# Editing a minibinder against a Natrialba TRAM domain-containing protein

The binder covers a patch of a TRAM domain-containing protein from Natrialba, made up of a helical stretch near the N-terminus, neighbouring loops and a few strand residues. The surface mixes nonpolar side chains with charged, mostly acidic ones, and the 70-residue binder meets it with two helices. All structures here, and every gain, loss or tie, are computed rather than measured.

Target sequence: MTAIRDELAIAVGVGDRFCVEVAQCEGTLVATHPREGSPLDIAVVEGIDQLEGVPATPVEVEIEPRIVEDYVVGRLVAVDCSTPDLP

Starting binder: SPSDEELDEMLEQMYEVVSRKGVEAEAKIAAAMQAQEQSSASSKRLKRLKRRLKIYERFLFLLEKSLYNN

The predicted pose of the binder on its target:
Amino acid sequence: MTAIRDELAIAVGVGDRFCVEVAQCEGTLVATHPREGSPLDIAVVEGIDQLEGVPATPVEVEIEPRIVEDYVVGRLVAVDCSTPDLP
Amino acid sequence: SPSDEELDEMLEQMYEVVSRKGVEAEAKIAAAMQAQEQSSASSKRLKRLKRRLKIYERFLFLLEKSLYNN
Repeated sequence: MTAIRDELAIAVGVGDRFCVEVAQCEGTLVATHPREGSPLDIAVVEGIDQLEGVPATPVEVEIEPRIVEDYVVGRLVAVDCSTPDLP
Repeated sequence: SPSDEELDEMLEQMYEVVSRKGVEAEAKIAAAMQAQEQSSASSKRLKRLKRRLKIYERFLFLLEKSLYNN
């Protein structure tokens, strides 16, 4: 019972973090889901108060266990991805 | 981690969304096959639609097992 539910949550990446490029679609920031097995792409609608516009570079997003319209909800956790450039 | 209630609600919403995406993909595949266009762009689109449909069908199969009988 819970194993199948966990498999489905894992498929969309609930609780996982991804480095994604975002674009504005009809007033909503969206990103293609990097995990091909996910049936849904991502709407980045949480944690975005700090943004002044559409980010030009990939951002770090955590997947939440919620759906809005045709998207799984993502929460912005960093405006830069967690993998730093090294000299 | 999500509560059981949050996960149940998400999965029910996903069932409805993914079901609709599956019907839409089937219709688009059928239309593309009826049109019989043979371009590089048309061939890539059809392959992508078929791949997406398989993802939806597997997800719906698992969802139905989880919601009704596991």

Each mutant is built from and compared with the reference, the best design so far, which is initially the starting binder.

## Tyrosine in place of Phe59, methionine in place of Lys65, valine in place of Asn70

On the binder's second helix, Phe59 contacts target Leu8, Ala11, Val12 and Pro39, and Lys65 meets target Ile4; terminal Asn70 has no lasting partner. Following these edits, predicted binding is essentially unaltered, and the reference stays. Tyrosine keeps all but Val12, methionine still reaches Ile4, and valine stays free, so the set appears tolerated.

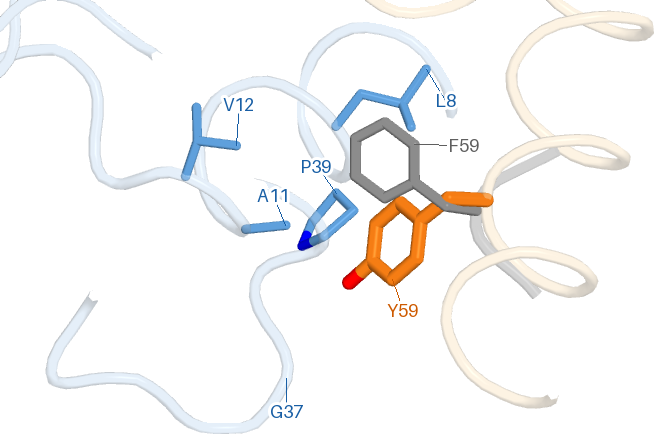
Tyrosine (orange) in place of Phe59 (gray), with target Leu8, Ala11, Val12 and Pro39 (blue). Each close-up shows one of several predicted models, with close polar atoms joined by dashes; the text counts only contacts that most of the models share.

## Lysine in place of Met10

Met10, on the first helix, nestles against target Val14, Pro65 and Ile67. The takeaway for lysine here is that predicted binding deteriorates sharply. No reliable bound arrangement emerges, plausibly because burying a charge among these nonpolar residues is costly.

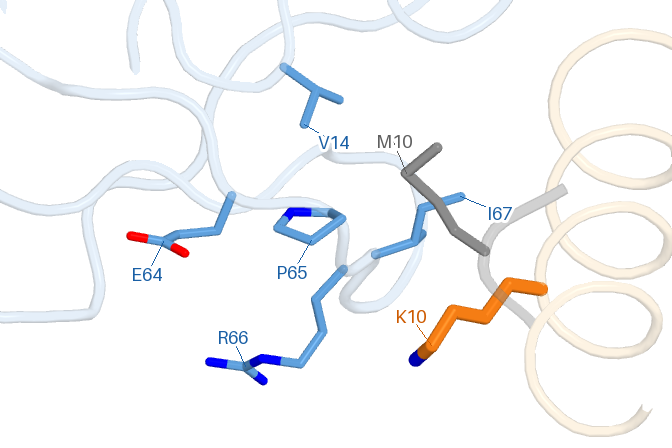
Lysine in place of Met10, with target Val14, Pro65 and Ile67.

## Aspartate in place of Glu6

Glu6, early in the first helix, only grazes target Pro65. With aspartate in place, the binder roughly matches the reference in predicted binding, and the edit is not kept. The shorter acid also grazes Pro65, suggesting a peripheral position.

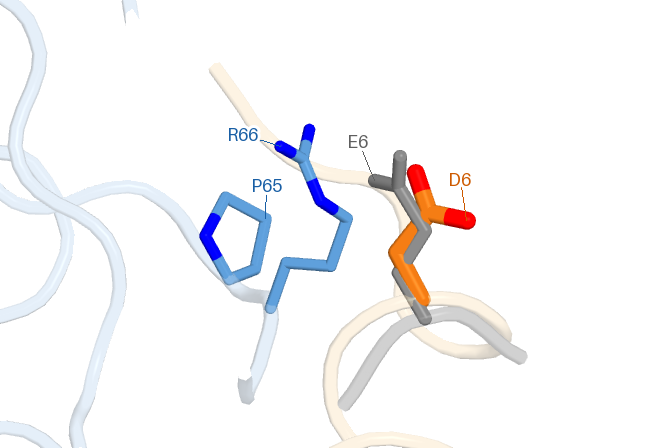
Aspartate in place of Glu6, with target Pro65 and Arg66.

## Glutamate in place of Lys21

Lys21, on the first helix, lies against target Leu40 and Asp70. The change to glutamate decreases the binder's predicted affinity. The new carboxylate sits near Asp70, and the like charges probably repel.

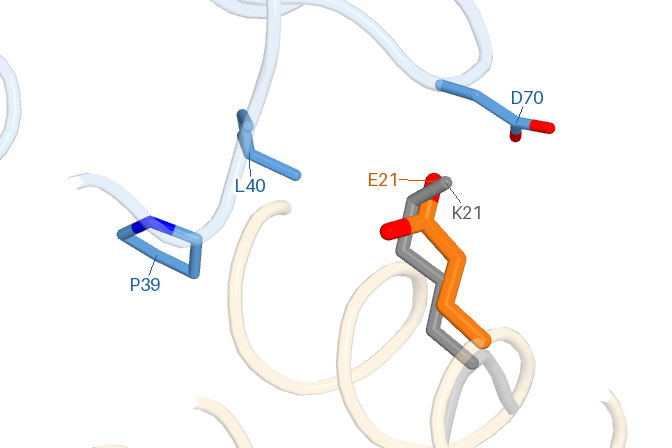
Glutamate in place of Lys21, with target Leu40 and Asp70.

## Histidine in place of Glu6, isoleucine in place of Leu11, aspartate in place of Tyr56

Glu6 skims target Pro65, Leu11 contacts target Arg5 and Leu8, and second-helix Tyr56 rests on target Pro39. In a word, the prediction for this mutant is worse. The replacements keep those partners, but binder Met14, Lys21 and Arg52 lose their links to target Val12, Leu40 and Pro39, respectively. No single edit can be blamed.

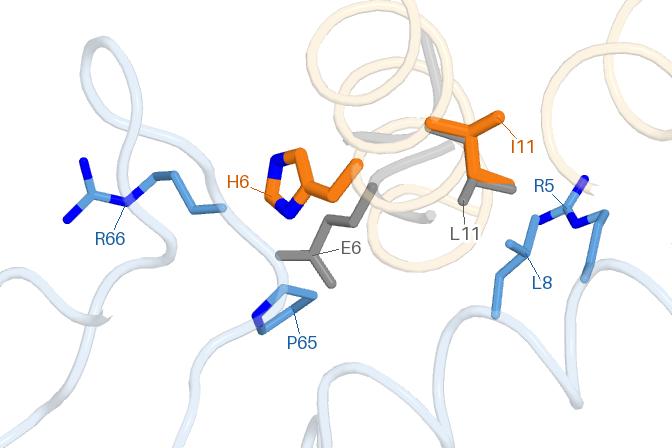
Isoleucine in place of Leu11 and histidine in place of Glu6, with target Arg5, Leu8 and Pro65.

## Tyrosine in place of Glu6

Glu6 has only its glancing contact with target Pro65. Following the edit to tyrosine, modelled binding is about the same, and the reference stands. The ring hardly reaches Pro65 either, so its bulk seems to add little.

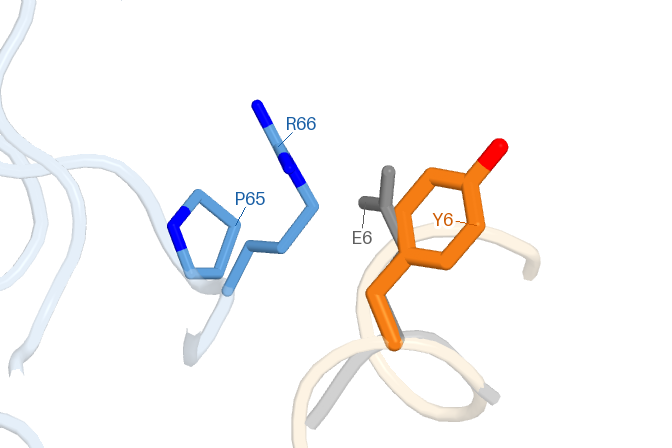
Tyrosine in place of Glu6, with target Pro65 and Arg66.

## Asparagine in place of Ile55

Ile55, on the second helix, covers target loop residues Glu36, Gly37 and Pro39. The takeaway for asparagine is that computed binding deteriorates. It hydrogen-bonds to the Gly37 backbone, but binder Arg52 loses its bonds to the backbone of target Glu36, Ser38 and Pro39, apparently a poor trade.

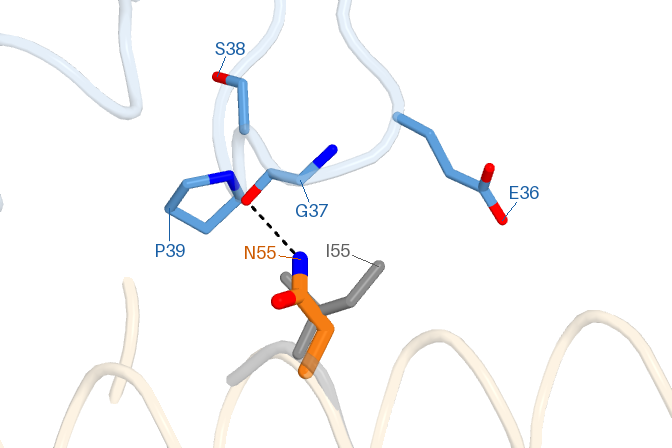
Asparagine in place of Ile55, with target Glu36 through Pro39.

## Phenylalanine in place of Arg20

Arg20, on the first helix, forms a salt bridge with target Asp70. With phenylalanine in place, the binder is predicted to outperform the reference, and it takes over that role. The ring has no persistent target contact. However, binder Lys21 now pairs with Asp70, and binder Glu6 and Met14 settle against target Pro65 and Pro39, respectively, so the benefit may be indirect.

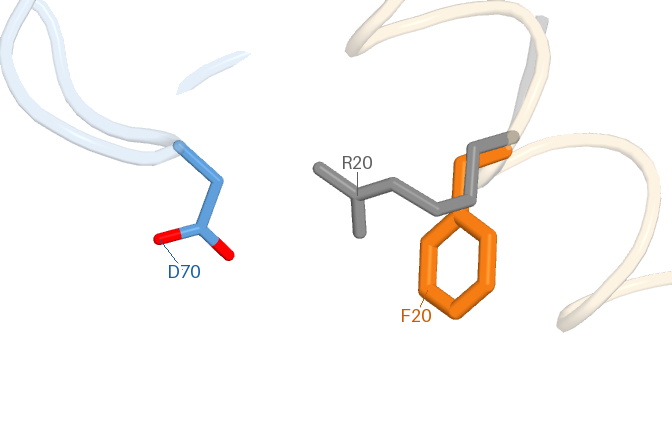
Phenylalanine in place of Arg20, with target Asp70.

## Tyrosine in place of Arg52

Arg52, on the second helix, hydrogen-bonds to the backbone of target Glu36, Ser38 and Pro39. The change to tyrosine lowers the binder's expected affinity. Tyrosine merely brushes target Asp70, and the binder shifts, probably because a phenol cannot replace arginine's spread of hydrogen-bond donors.

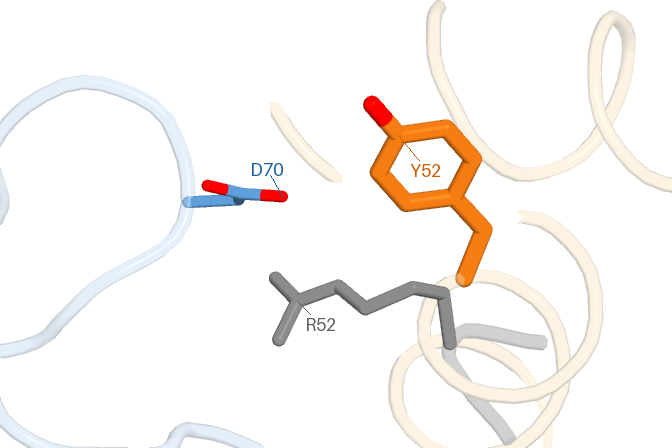
Tyrosine in place of Arg52, with target Asp70 and the old binder laid onto the new pose.

## Leucine in place of Lys21

Lys21 now touches target Leu40 and forms a salt bridge with target Asp70. Summed up in a word, leucine's predicted effect is neutral, and lysine stays. Leucine makes only faint contact with target Pro39, Leu40 and Asp70. The bridge thus looks dispensable, which supports repulsion as the earlier glutamate's problem.

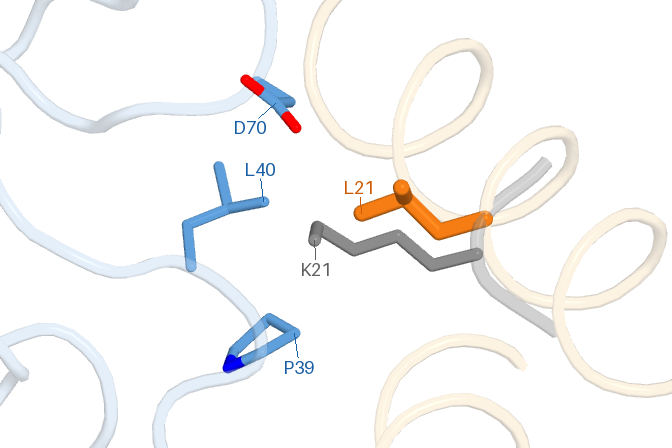
Leucine in place of Lys21, with target Pro39, Leu40 and Asp70.

## Phenylalanine in place of Leu11

Leu11, on the first helix, leans on target Leu8. Following this edit, predicted binding is enhanced, and the mutant becomes the reference. Phenylalanine reaches target Leu8 and Ala9, while binder Leu7 moves from target Arg5 to Val14. The larger ring likely fits more snugly against the target's helix.

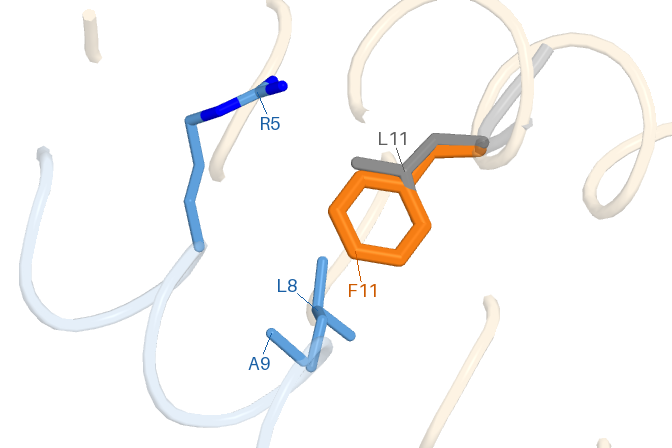
Phenylalanine in place of Leu11, with target Arg5, Leu8 and Ala9.

## Tyrosine in place of Phe11, glutamate in place of Lys21, asparagine in place of Arg52

Phe11 contacts target Leu8 and Ala9, Lys21 engages target Leu40 and Asp70, and Arg52 holds the target's loop backbone. The takeaway for this trio is that modelled binding deteriorates severely. The binder cannot be placed with confidence. Charge repulsion and lost hydrogen bonds may compound, though the individual effects are unresolved.

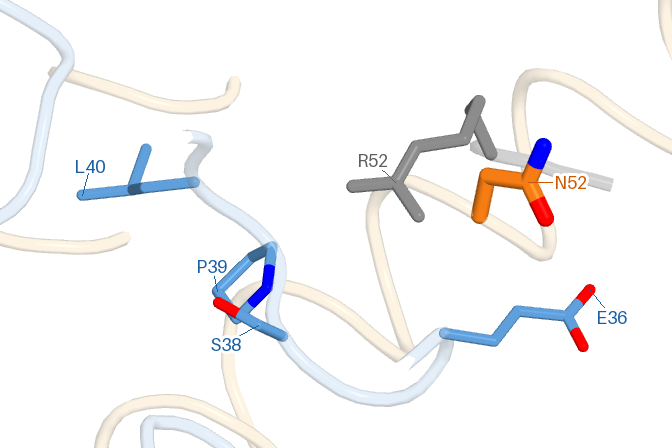
Asparagine in place of Arg52, laid onto the earlier design's pose, with target Glu36, Ser38 and Pro39.

## Methionine in place of Leu7

Leu7, on the first helix, touches target Val14. With methionine in place, the binder is computed to be about level with the reference, which stays. Methionine meets Val14 too, apparently an even exchange of nonpolar side chains.

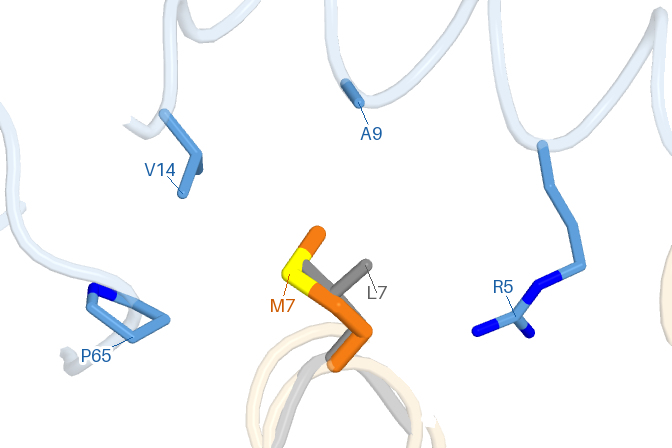
Methionine in place of Leu7, with target Arg5, Ala9, Val14 and Pro65.

## Lysine in place of Arg51, proline in place of Arg52, isoleucine in place of Leu63

Along the second helix, Arg51 pairs with target Glu36, Arg52 bonds to the adjoining target backbone, and Leu63 meets target Leu8. Together, the edits greatly decrease predicted affinity. Lysine and isoleucine retain their partners, whereas proline has none. Proline lacks hydrogen-bond donors and can distort helices, making it the likeliest cause, though it is not tested alone.

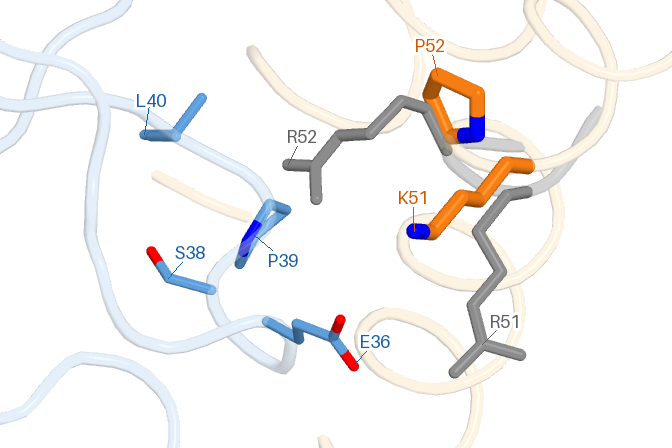
Proline in place of Arg52 and lysine in place of Arg51, with target Glu36, Ser38 and Pro39.

## Tyrosine in place of Phe11, valine in place of Met14, glutamate in place of Leu62

Phe11 sits on target Leu8 and Ala9; Met14 spans target Val12, Pro39, Leu40 and Ile67; Leu62 meets target Ile4, Glu7 and Leu8. In brief, the prediction is much worse. Tyrosine moves to Ile4, valine retains only Leu40, and glutamate lies beside the like-charged Glu7. Lost packing and repulsion may both contribute.

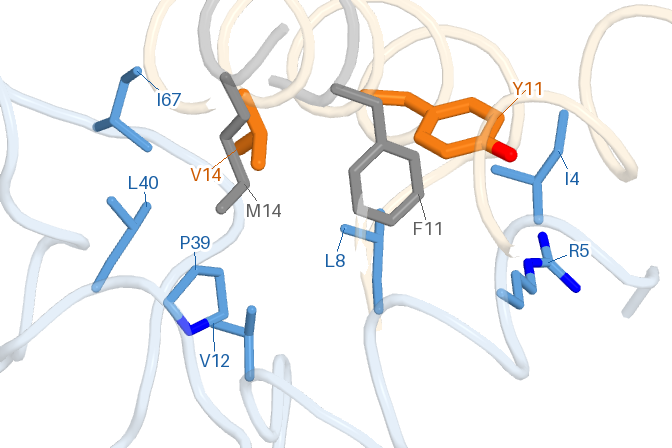
Valine in place of Met14 and tyrosine in place of Phe11, with target Ile4, Leu8, Val12, Leu40 and Ile67.

## Methionine in place of Leu7, valine in place of Ile55, alanine in place of Ser66

Leu7 touches target Val14, Ile55 now meets only target Gly37, and second-helix Ser66 contacts target Ile4. Following these edits, predicted binding is enhanced, and all three are kept. Methionine retains Val14, valine reaches target Gly37 and Pro39, and alanine only skims the target's helix. Binder Phe59 also gains target Ala11. Methionine alone is neutral, so the gain presumably comes from the other edits or the combination.

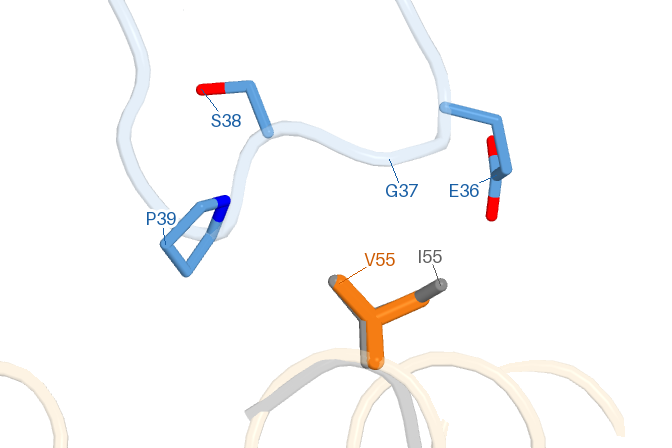
Valine in place of Ile55, with target Glu36 through Pro39.

## The final design

The best design carries Met7, Phe11, Phe20, Val55 and Ala66. It is predicted to bind far better than the start, with a confidently modelled interface.

Final binder: SPSDEEMDEMFEQMYEVVSFKGVEAEAKIAAAMQAQEQSSASSKRLKRLKRRLKVYERFLFLLEKALYNN

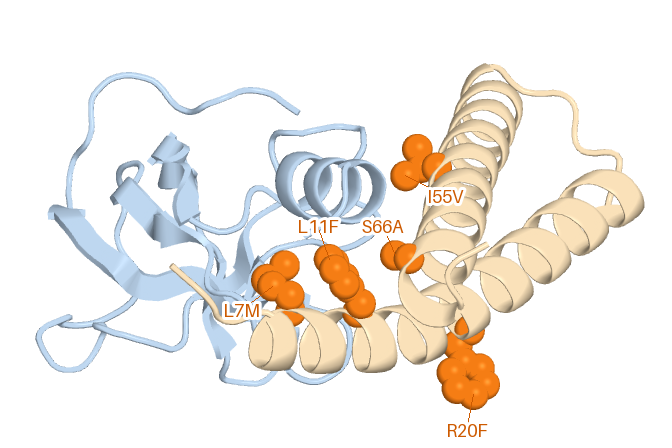
The final complex, with the target pale blue, the binder pale orange and the side chains that differ from the start as orange spheres.

## What this target wants

The predictions favor a nonpolar centre: binder Met10 against target Val14, Pro65 and Ile67, and Phe11 against target Leu8. A long side chain at binder position 14 and hydrophobic ones at 59 and 62 also appear suitable, although these are edited only in combinations. At the target loop from Glu36 to Pro39, the predictions favor binder Arg52 for backbone hydrogen bonds, with a nonpolar residue such as valine at 55.

Binder position 6 is permissive, and neither 20 nor 21 seems to need its own salt bridge. The predictions argue against lysine at binder position 10, asparagine at 55, replacing Arg52, and placing an acid beside target Asp70 or, less certainly, target Glu7.